A nanobody against a Sphingomonas DUF3088 protein

An arginine on a loop of the target, a DUF3088 domain-containing protein from Sphingomonas, offers a binder both a positive charge and a long, flat side chain to lean against. The binder here is a nanobody. All structures and changes in binding below come from computation, and none has been measured.

Target sequence: MMRDRLFLLDPTFADPALPGRSFYCRDCVTIDGLLALFPQAAAGLDVIRVPYPRPRAAVVQAAGIANQNLPLLVFAQGADPTLADGRHGESWFAADLKTILRALHHRHGFPEAHP

Starting nanobody: EVQLVESGGGLVQAGESLRLSCAASGSDFIIYNFGWYRQPPGKQREGVAAIYNDGEAFYAESVKGRFAISKANAKNTVYLQMNSLRPEDTAVYYCKVTDHDGSYWGQGTQVTVSS

Predicted structure:
């Protein structure tokens, strides 16, 4: 049975436009914090690490060429459009961080993000 | 709040060209990417082209070699040059802008390509 796929950038990465520096993705570490704090909820997710350079082939296949930003949550089944902010082929996904956090709460039982 | 002003749609004959533009204003954050999407009659909206902050551009296979996305950073404006237009390119075309706070959509502009 296929799990929801959660695409995250590698924990640290380089950016060729800013040589000699090491970075983390601000939005991805928010979600990494949730995975670390709530491991039972996290067990329902297929967490996929993605190198920084584009094209991000697995992301392109799941969400299309115009939705390569990470983090990205792609729903396995039982698509509820009210939890998604995009669709590619037959797959629904959440791409904006607020949408991802809401979908993680409702689909996987993470606590709600405080307003 | 990000404001989007789209222009350039219209009715053309197959083989002709159009140039769409979308100007974004009101963002206090760096724009991560611009995208062009289209919704053909009776079909779901699909990504057509995207350009990221570092200038990398990506295209749907159906438009590769015919369409070119570009941006003018000083004006926060994205363009879609559509050459060798075909009747199947008929759609409402939407601009999408993504920044730190989320994604914003234009109102859409109709492109109609007659035989």

Residues are numbered sequentially along each chain, with no antibody numbering scheme. The arginine is target R54. In the starting model, the binder's CDR2 surrounds it: D54 and E56 form salt bridges to it, while Y52 and F58 lie against it. Beside it runs the target loop from I65 to N69, met by binder N33, Y37, A50, Y52, F58 and K96. Elsewhere, binder Q44 reaches target R87 and G89, and binder S103 reaches target D96.

All mutations are in the binder. Each variant is compared with the working design, the best so far, which is initially the starting nanobody.

What does E56G, in CDR2, do? Predicted affinity decreases. The glutamate forms a salt bridge with target R54, whereas glycine makes no lasting contact. The cost may come from losing the side chain, from a more flexible loop, or both. The working design keeps E56.

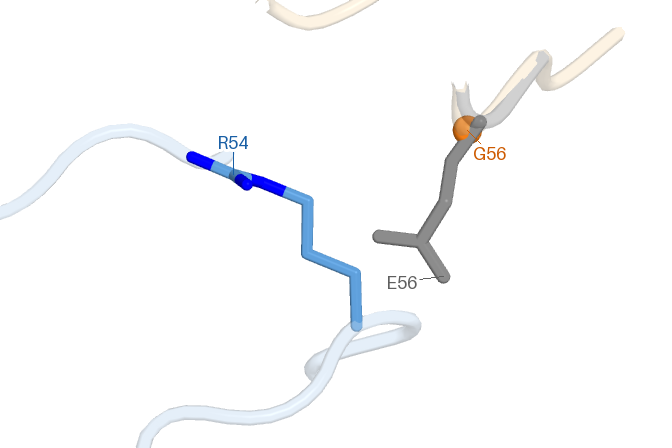
E56G beside target R54, with the old side chain in gray, the new one in orange and target residues in blue, as in all the close-ups. Throughout, dashed lines are the polar contacts of just the one model drawn; some don't hold up in repeat predictions, and the text doesn't count them.

What happens when Y52K and F58L in CDR2 join S103Y in CDR3? The variant is predicted to bind far worse. It cannot be placed reliably on the target, so its new contacts are unknown. It gives up the aromatic rings around target R54 and the serine that hydrogen-bonds to target D96, and lysine may also be repelled by the arginine. These effects cannot be separated.

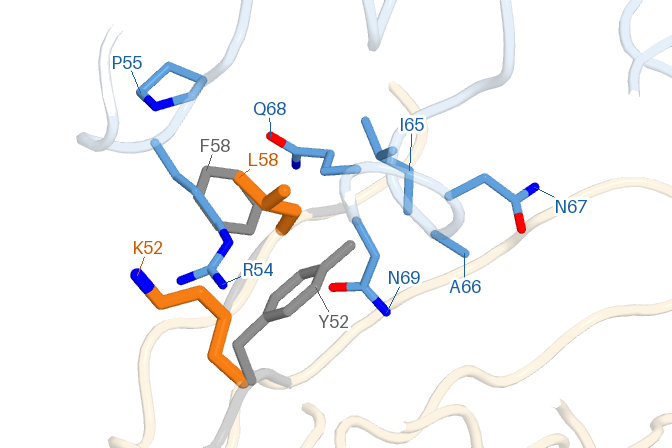
Y52K and F58L laid onto the earlier design's pose, with target R54, P55 and I65 to N69.

How does the binder fare with N33F in CDR1 plus Y52L and D54N in CDR2? It is expected to be a much weaker binder, with no dependable bound model. Phenylalanine cannot repeat N33's hydrogen bond to target N69, leucine lacks Y52's hydroxyl for the backbone of target I65 and Q68, and asparagine lacks the charge that pairs with target R54. Any of these could matter.

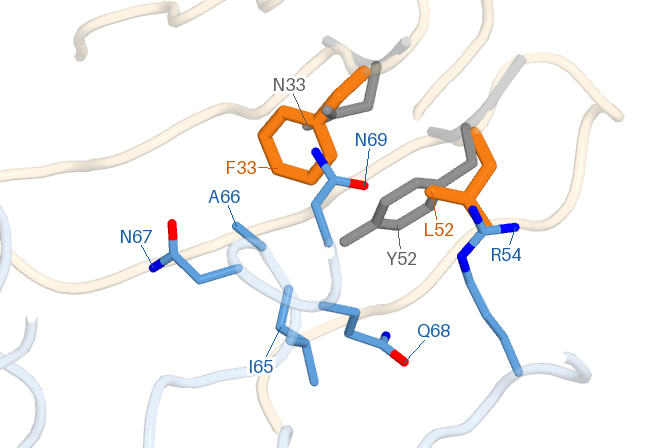
Y52L and N33F laid onto the earlier design's pose, with target R54 and I65 to N69.

What follows from Y52N, D54S and F58K, all in CDR2? Predicted affinity decreases sharply, and the binder's position becomes uncertain. Together the mutations remove aromatic surface and an acid from around target R54 while adding a positive charge, plausibly a poor setting for an arginine.

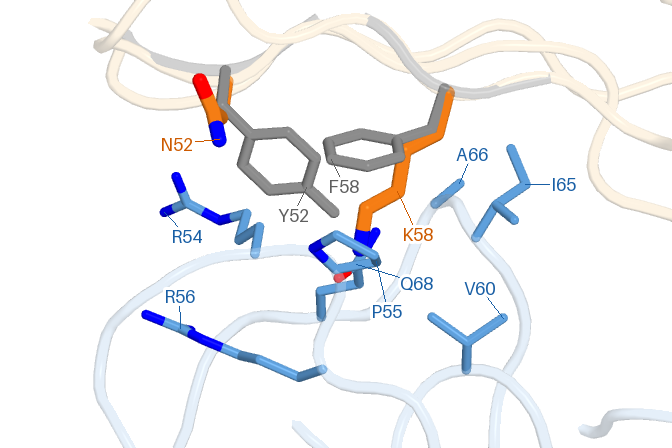
Y52N and F58K laid onto the earlier design's pose, near target R54, P55, I65 and Q68.

What about E56Q and F58Y in CDR2, with S103T in CDR3? This variant is predicted to bind much worse and finds no convincing placement. Each mutation is chemically modest: a charge is removed beside target R54, a hydroxyl is added near P55 and I65, and a methyl is added near D96. Small changes may add up, but the former contacts do not identify a cause.

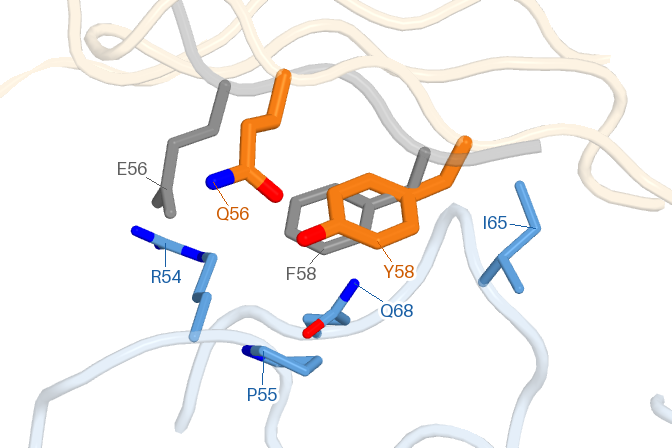
F58Y and E56Q with target R54, P55, I65 and Q68.

How does CDR3 respond to H100W, G102Y and S103H? The result is expected to be a far weaker binder, and its pose is unresolved. In the working design, H100 only grazes target R26, G102 only grazes target D96, and S103 hydrogen-bonds to D96. Larger rings at all three positions might crowd this edge of the site or reshape the loop.

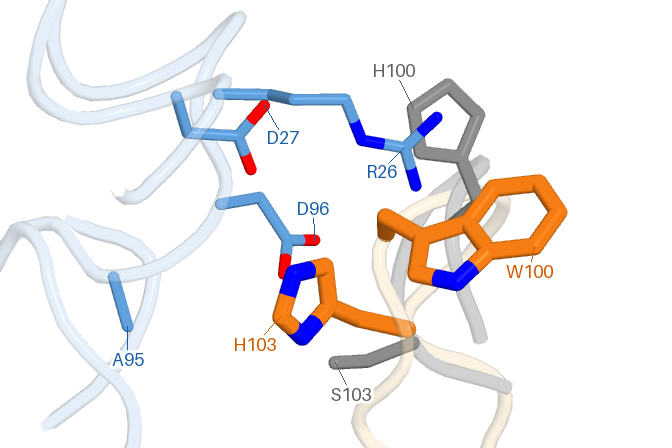
H100W and S103H laid onto the earlier design's pose, with target R26, D27, A95 and D96.

What is the effect of D54L alone, in CDR2? The variant is predicted to bind worse. Leucine rests against target A17, but the salt bridge to target R54 is gone, as is the distant hydrogen bond from binder Q44 to the backbone of target G89. The new nonpolar contact apparently does not repay these losses, and aspartate stays.

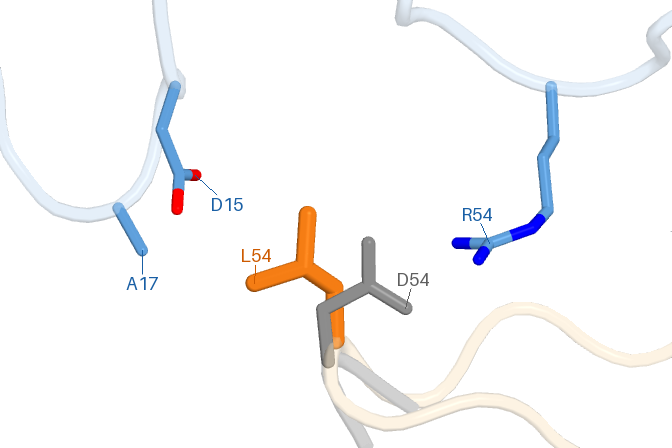
D54L with target D15, A17 and R54.

Where do Y52W and F58I in CDR2, with S103Q in CDR3, lead? Predicted affinity decreases steeply, leaving no trustworthy model of the complex. Tryptophan is aromatic, but it is bulkier than tyrosine and has no hydroxyl to offer the target backbone. The ring against target P55 and the serine at target D96 also change, so tryptophan cannot be judged separately.

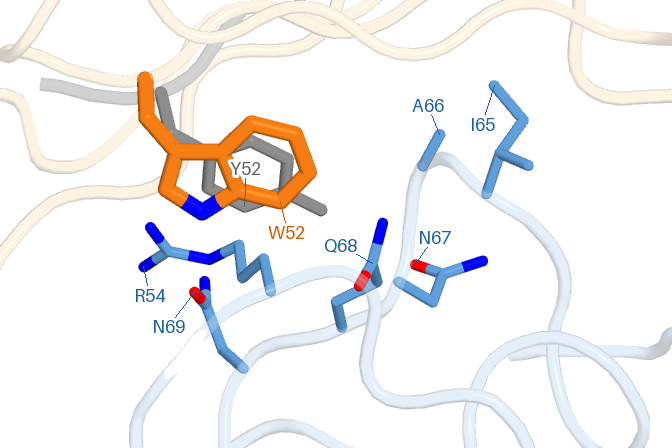
Y52W laid onto the earlier design's pose, with target R54 and I65 to N69.

And Y52H by itself, in CDR2? It is predicted to bind far worse, with no settled position on the target. Here the loss belongs to a single mutation. Tyrosine lies against target R54 and Q68 while hydrogen-bonding to the backbone of I65 and Q68. Histidine is also a polar ring, but is probably too short to do both jobs.

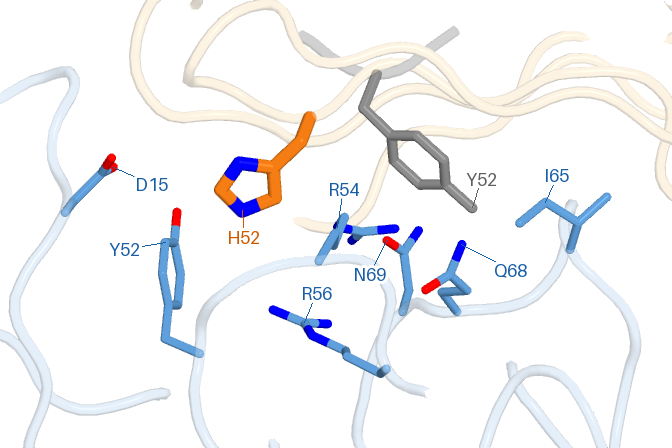
Y52H among target residues including R54, I65, Q68 and N69.

What comes of combining Y52K, D54E and E56S in CDR2? A much weaker binder is expected, and the model cannot locate it with confidence. Position 54 stays acidic, but the tyrosine and the E56 salt bridge are lost, and a lysine arrives near target R54. Losing the tyrosine could be enough, so this says little about glutamate at 54.

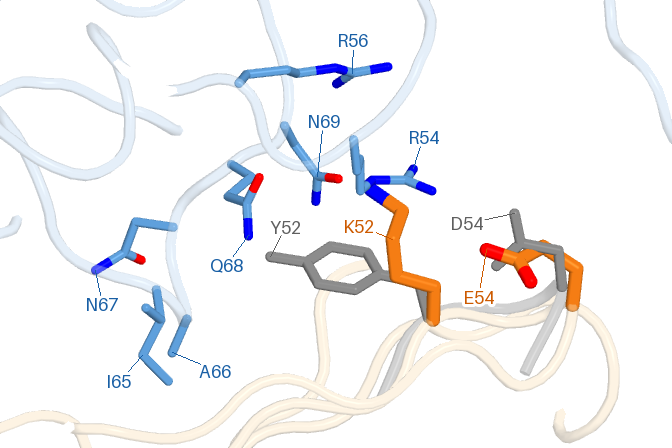
Y52K and D54E laid onto the earlier design's pose, with target R54, R56 and I65 to N69.

How do N33H in CDR1 and Y52S and D54E in CDR2 work together? Predicted affinity decreases greatly, again without a reliable pose. Serine keeps a hydroxyl, but holds it much closer to the binder's main chain and has no ring to set against target R54. That may explain the result, though the changed partners for target N69 and R54 could contribute.

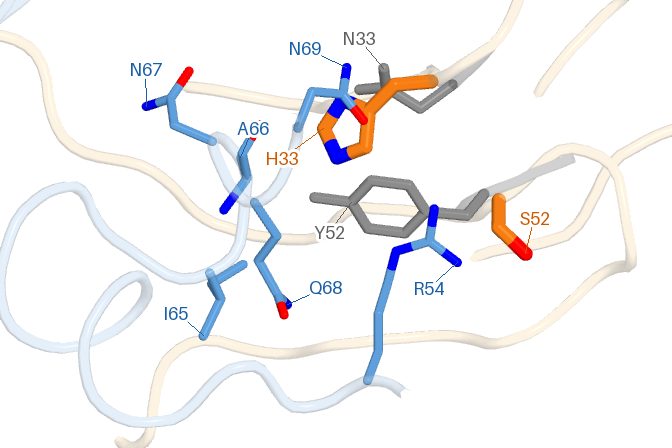
Y52S and N33H laid onto the earlier design's pose, with target R54 and I65 to N69.

What does T98K, in CDR3, do? Predicted affinity increases. Threonine only brushes target N69. The longer lysine lies along N69, hydrogen-bonds to the backbone of target A95 and forms a salt bridge with target D96. Its reach and positive tip appear to suit this acidic spot. T98K becomes part of the working design.

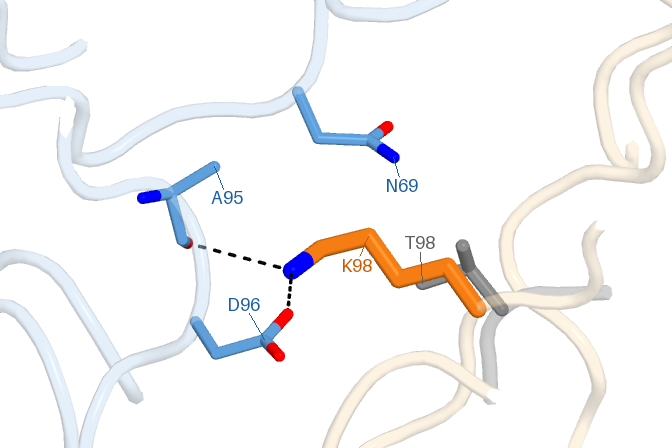
T98K with target N69, A95 and D96.

With that lysine in place, what does F58L do in CDR2? The variant is expected to be a far weaker binder, and no clear bound arrangement emerges. Phenylalanine covers target R54, P55 and I65. Leucine is also hydrophobic, so the loss suggests that shape matters, with a flat ring fitting arginine and proline better than a branched chain.

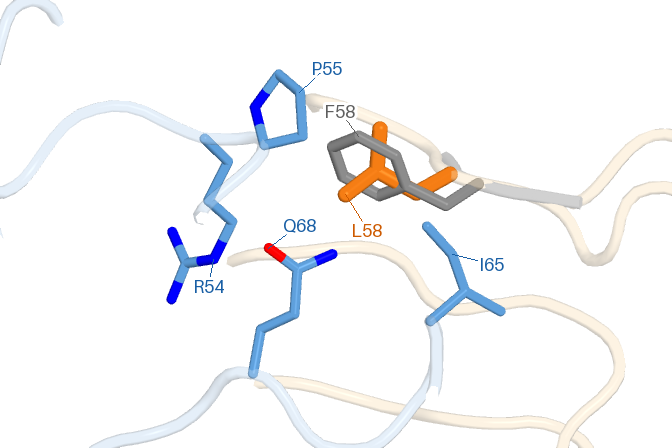
F58L with target R54, P55, I65 and Q68.

What about F58Y at the same position? It is predicted to bind worse. Tyrosine still lies against target R54, P55 and I65, but binder E56 loses its salt bridge to R54. The ring seems acceptable, while its added hydroxyl may disturb the arrangement around the arginine. Phenylalanine stays.

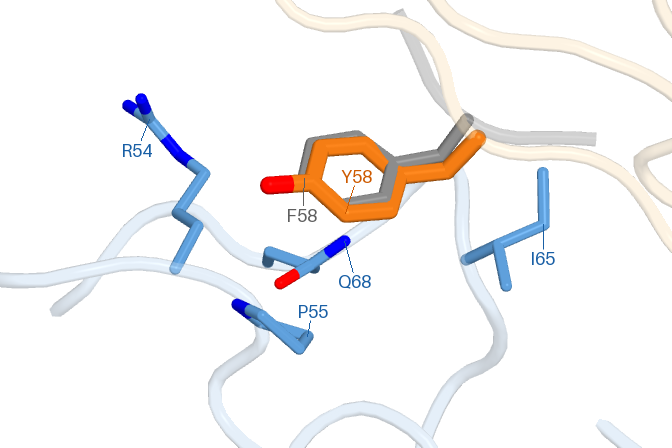
F58Y with target R54, P55, I65 and Q68.

What happens with F29Y in CDR1, E56Q in CDR2 and D99T in CDR3? This variant is predicted to bind better. Positions 29 and 99 make no persistent target contact before or after, and Q56 exchanges the salt bridge for a faint touch on target R54. The contacts do not explain the gain, and no mutation can be credited alone. The salt bridge is evidently dispensable in this combination, so the earlier glycine result may reflect more than charge. All three mutations enter the working design.

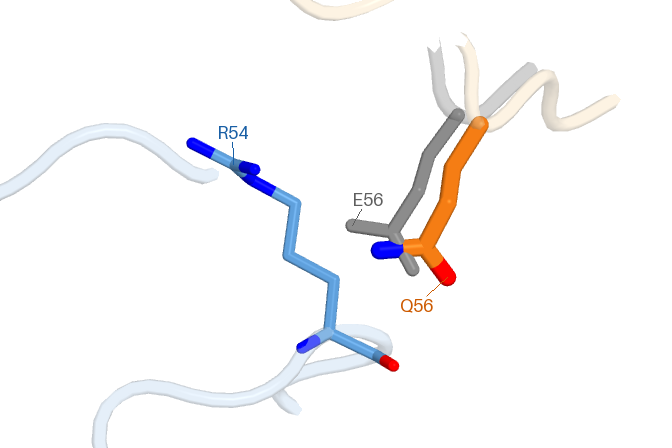
E56Q beside target R54.

How does F58H, in CDR2, compare? Predicted affinity is essentially unchanged. Histidine keeps the contacts with target R54 and P55 but loses I65, and binder N33 loses a hydrogen bond to the backbone of target A66. The tolerance supports the idea that a flat ring is what matters here. With no clear gain, the working design keeps F58.

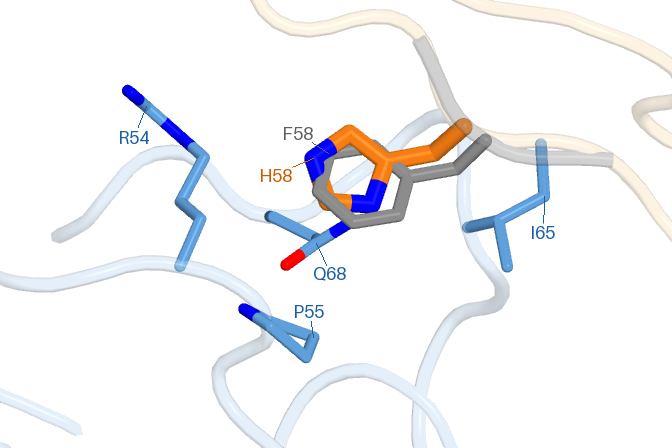
F58H with target R54, P55, I65 and Q68.

What results from Y32S in CDR1, Y52D in CDR2 and G102R in CDR3? The variant is predicted to bind far worse, and its placement is uncertain. Y32 only skims target R26, D27 and N69, and G102 skims D96, whereas Y52 now hydrogen-bonds to the backbone of I65, N67 and Q68. Although the new charges look complementary to target R54 and D96, they probably cannot replace the tyrosine's fit. The mutations' separate effects are unknown.

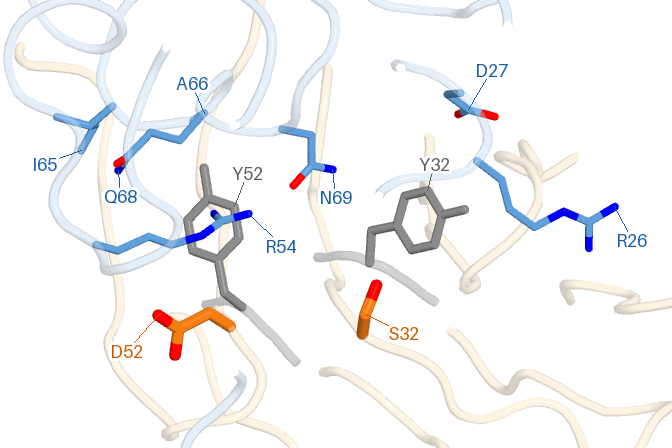
Y52D and Y32S with target residues including R26, D27, R54, Q68 and N69.

The best design overall carries F29Y, E56Q, T98K and D99T. It is predicted to bind far better than the starting nanobody, and its interface is modelled with confidence.

Final nanobody: EVQLVESGGGLVQAGESLRLSCAASGSDYIIYNFGWYRQPPGKQREGVAAIYNDGQAFYAESVKGRFAISKANAKNTVYLQMNSLRPEDTAVYYCKVKTHDGSYWGQGTQVTVSS

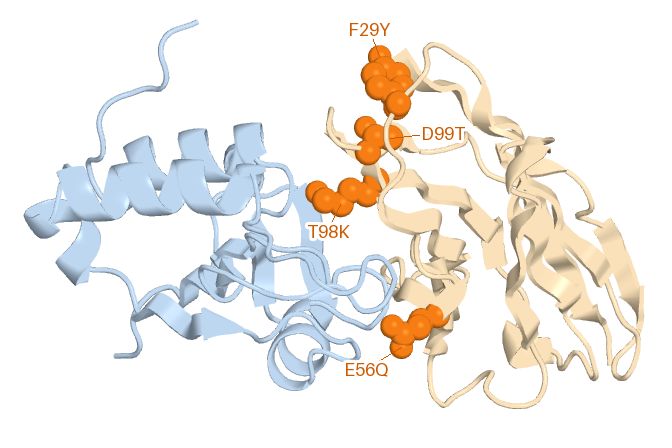
The whole final complex, with the target in pale blue, the binder in pale orange and the side chains that differ from the start as orange spheres.

Around target R54, the predictions favor aromatic rings backed by an acid. Binder position 52 wants tyrosine, which also reaches the backbone of the neighboring target loop. Position 58 wants a compact, flat ring against target R54 and P55: phenylalanine, or histidine about equally. Position 54 does better with aspartate than leucine, while position 56 can take neutral glutamine, at least alongside the other retained mutations.

At target D96, the predictions favor a long, positive side chain from binder position 98, next to the hydrogen bonds made by S103. The final model also holds target I65 to N69 through binder N33, Y37, A50 and K96, and target R87 and G89 through Q44, though none of these binder residues was changed alone.

The predictions argue against replacing binder Y52, against leucine or tyrosine at 58, against glycine at 56, and against filling positions 100, 102 and 103 with large rings all at once.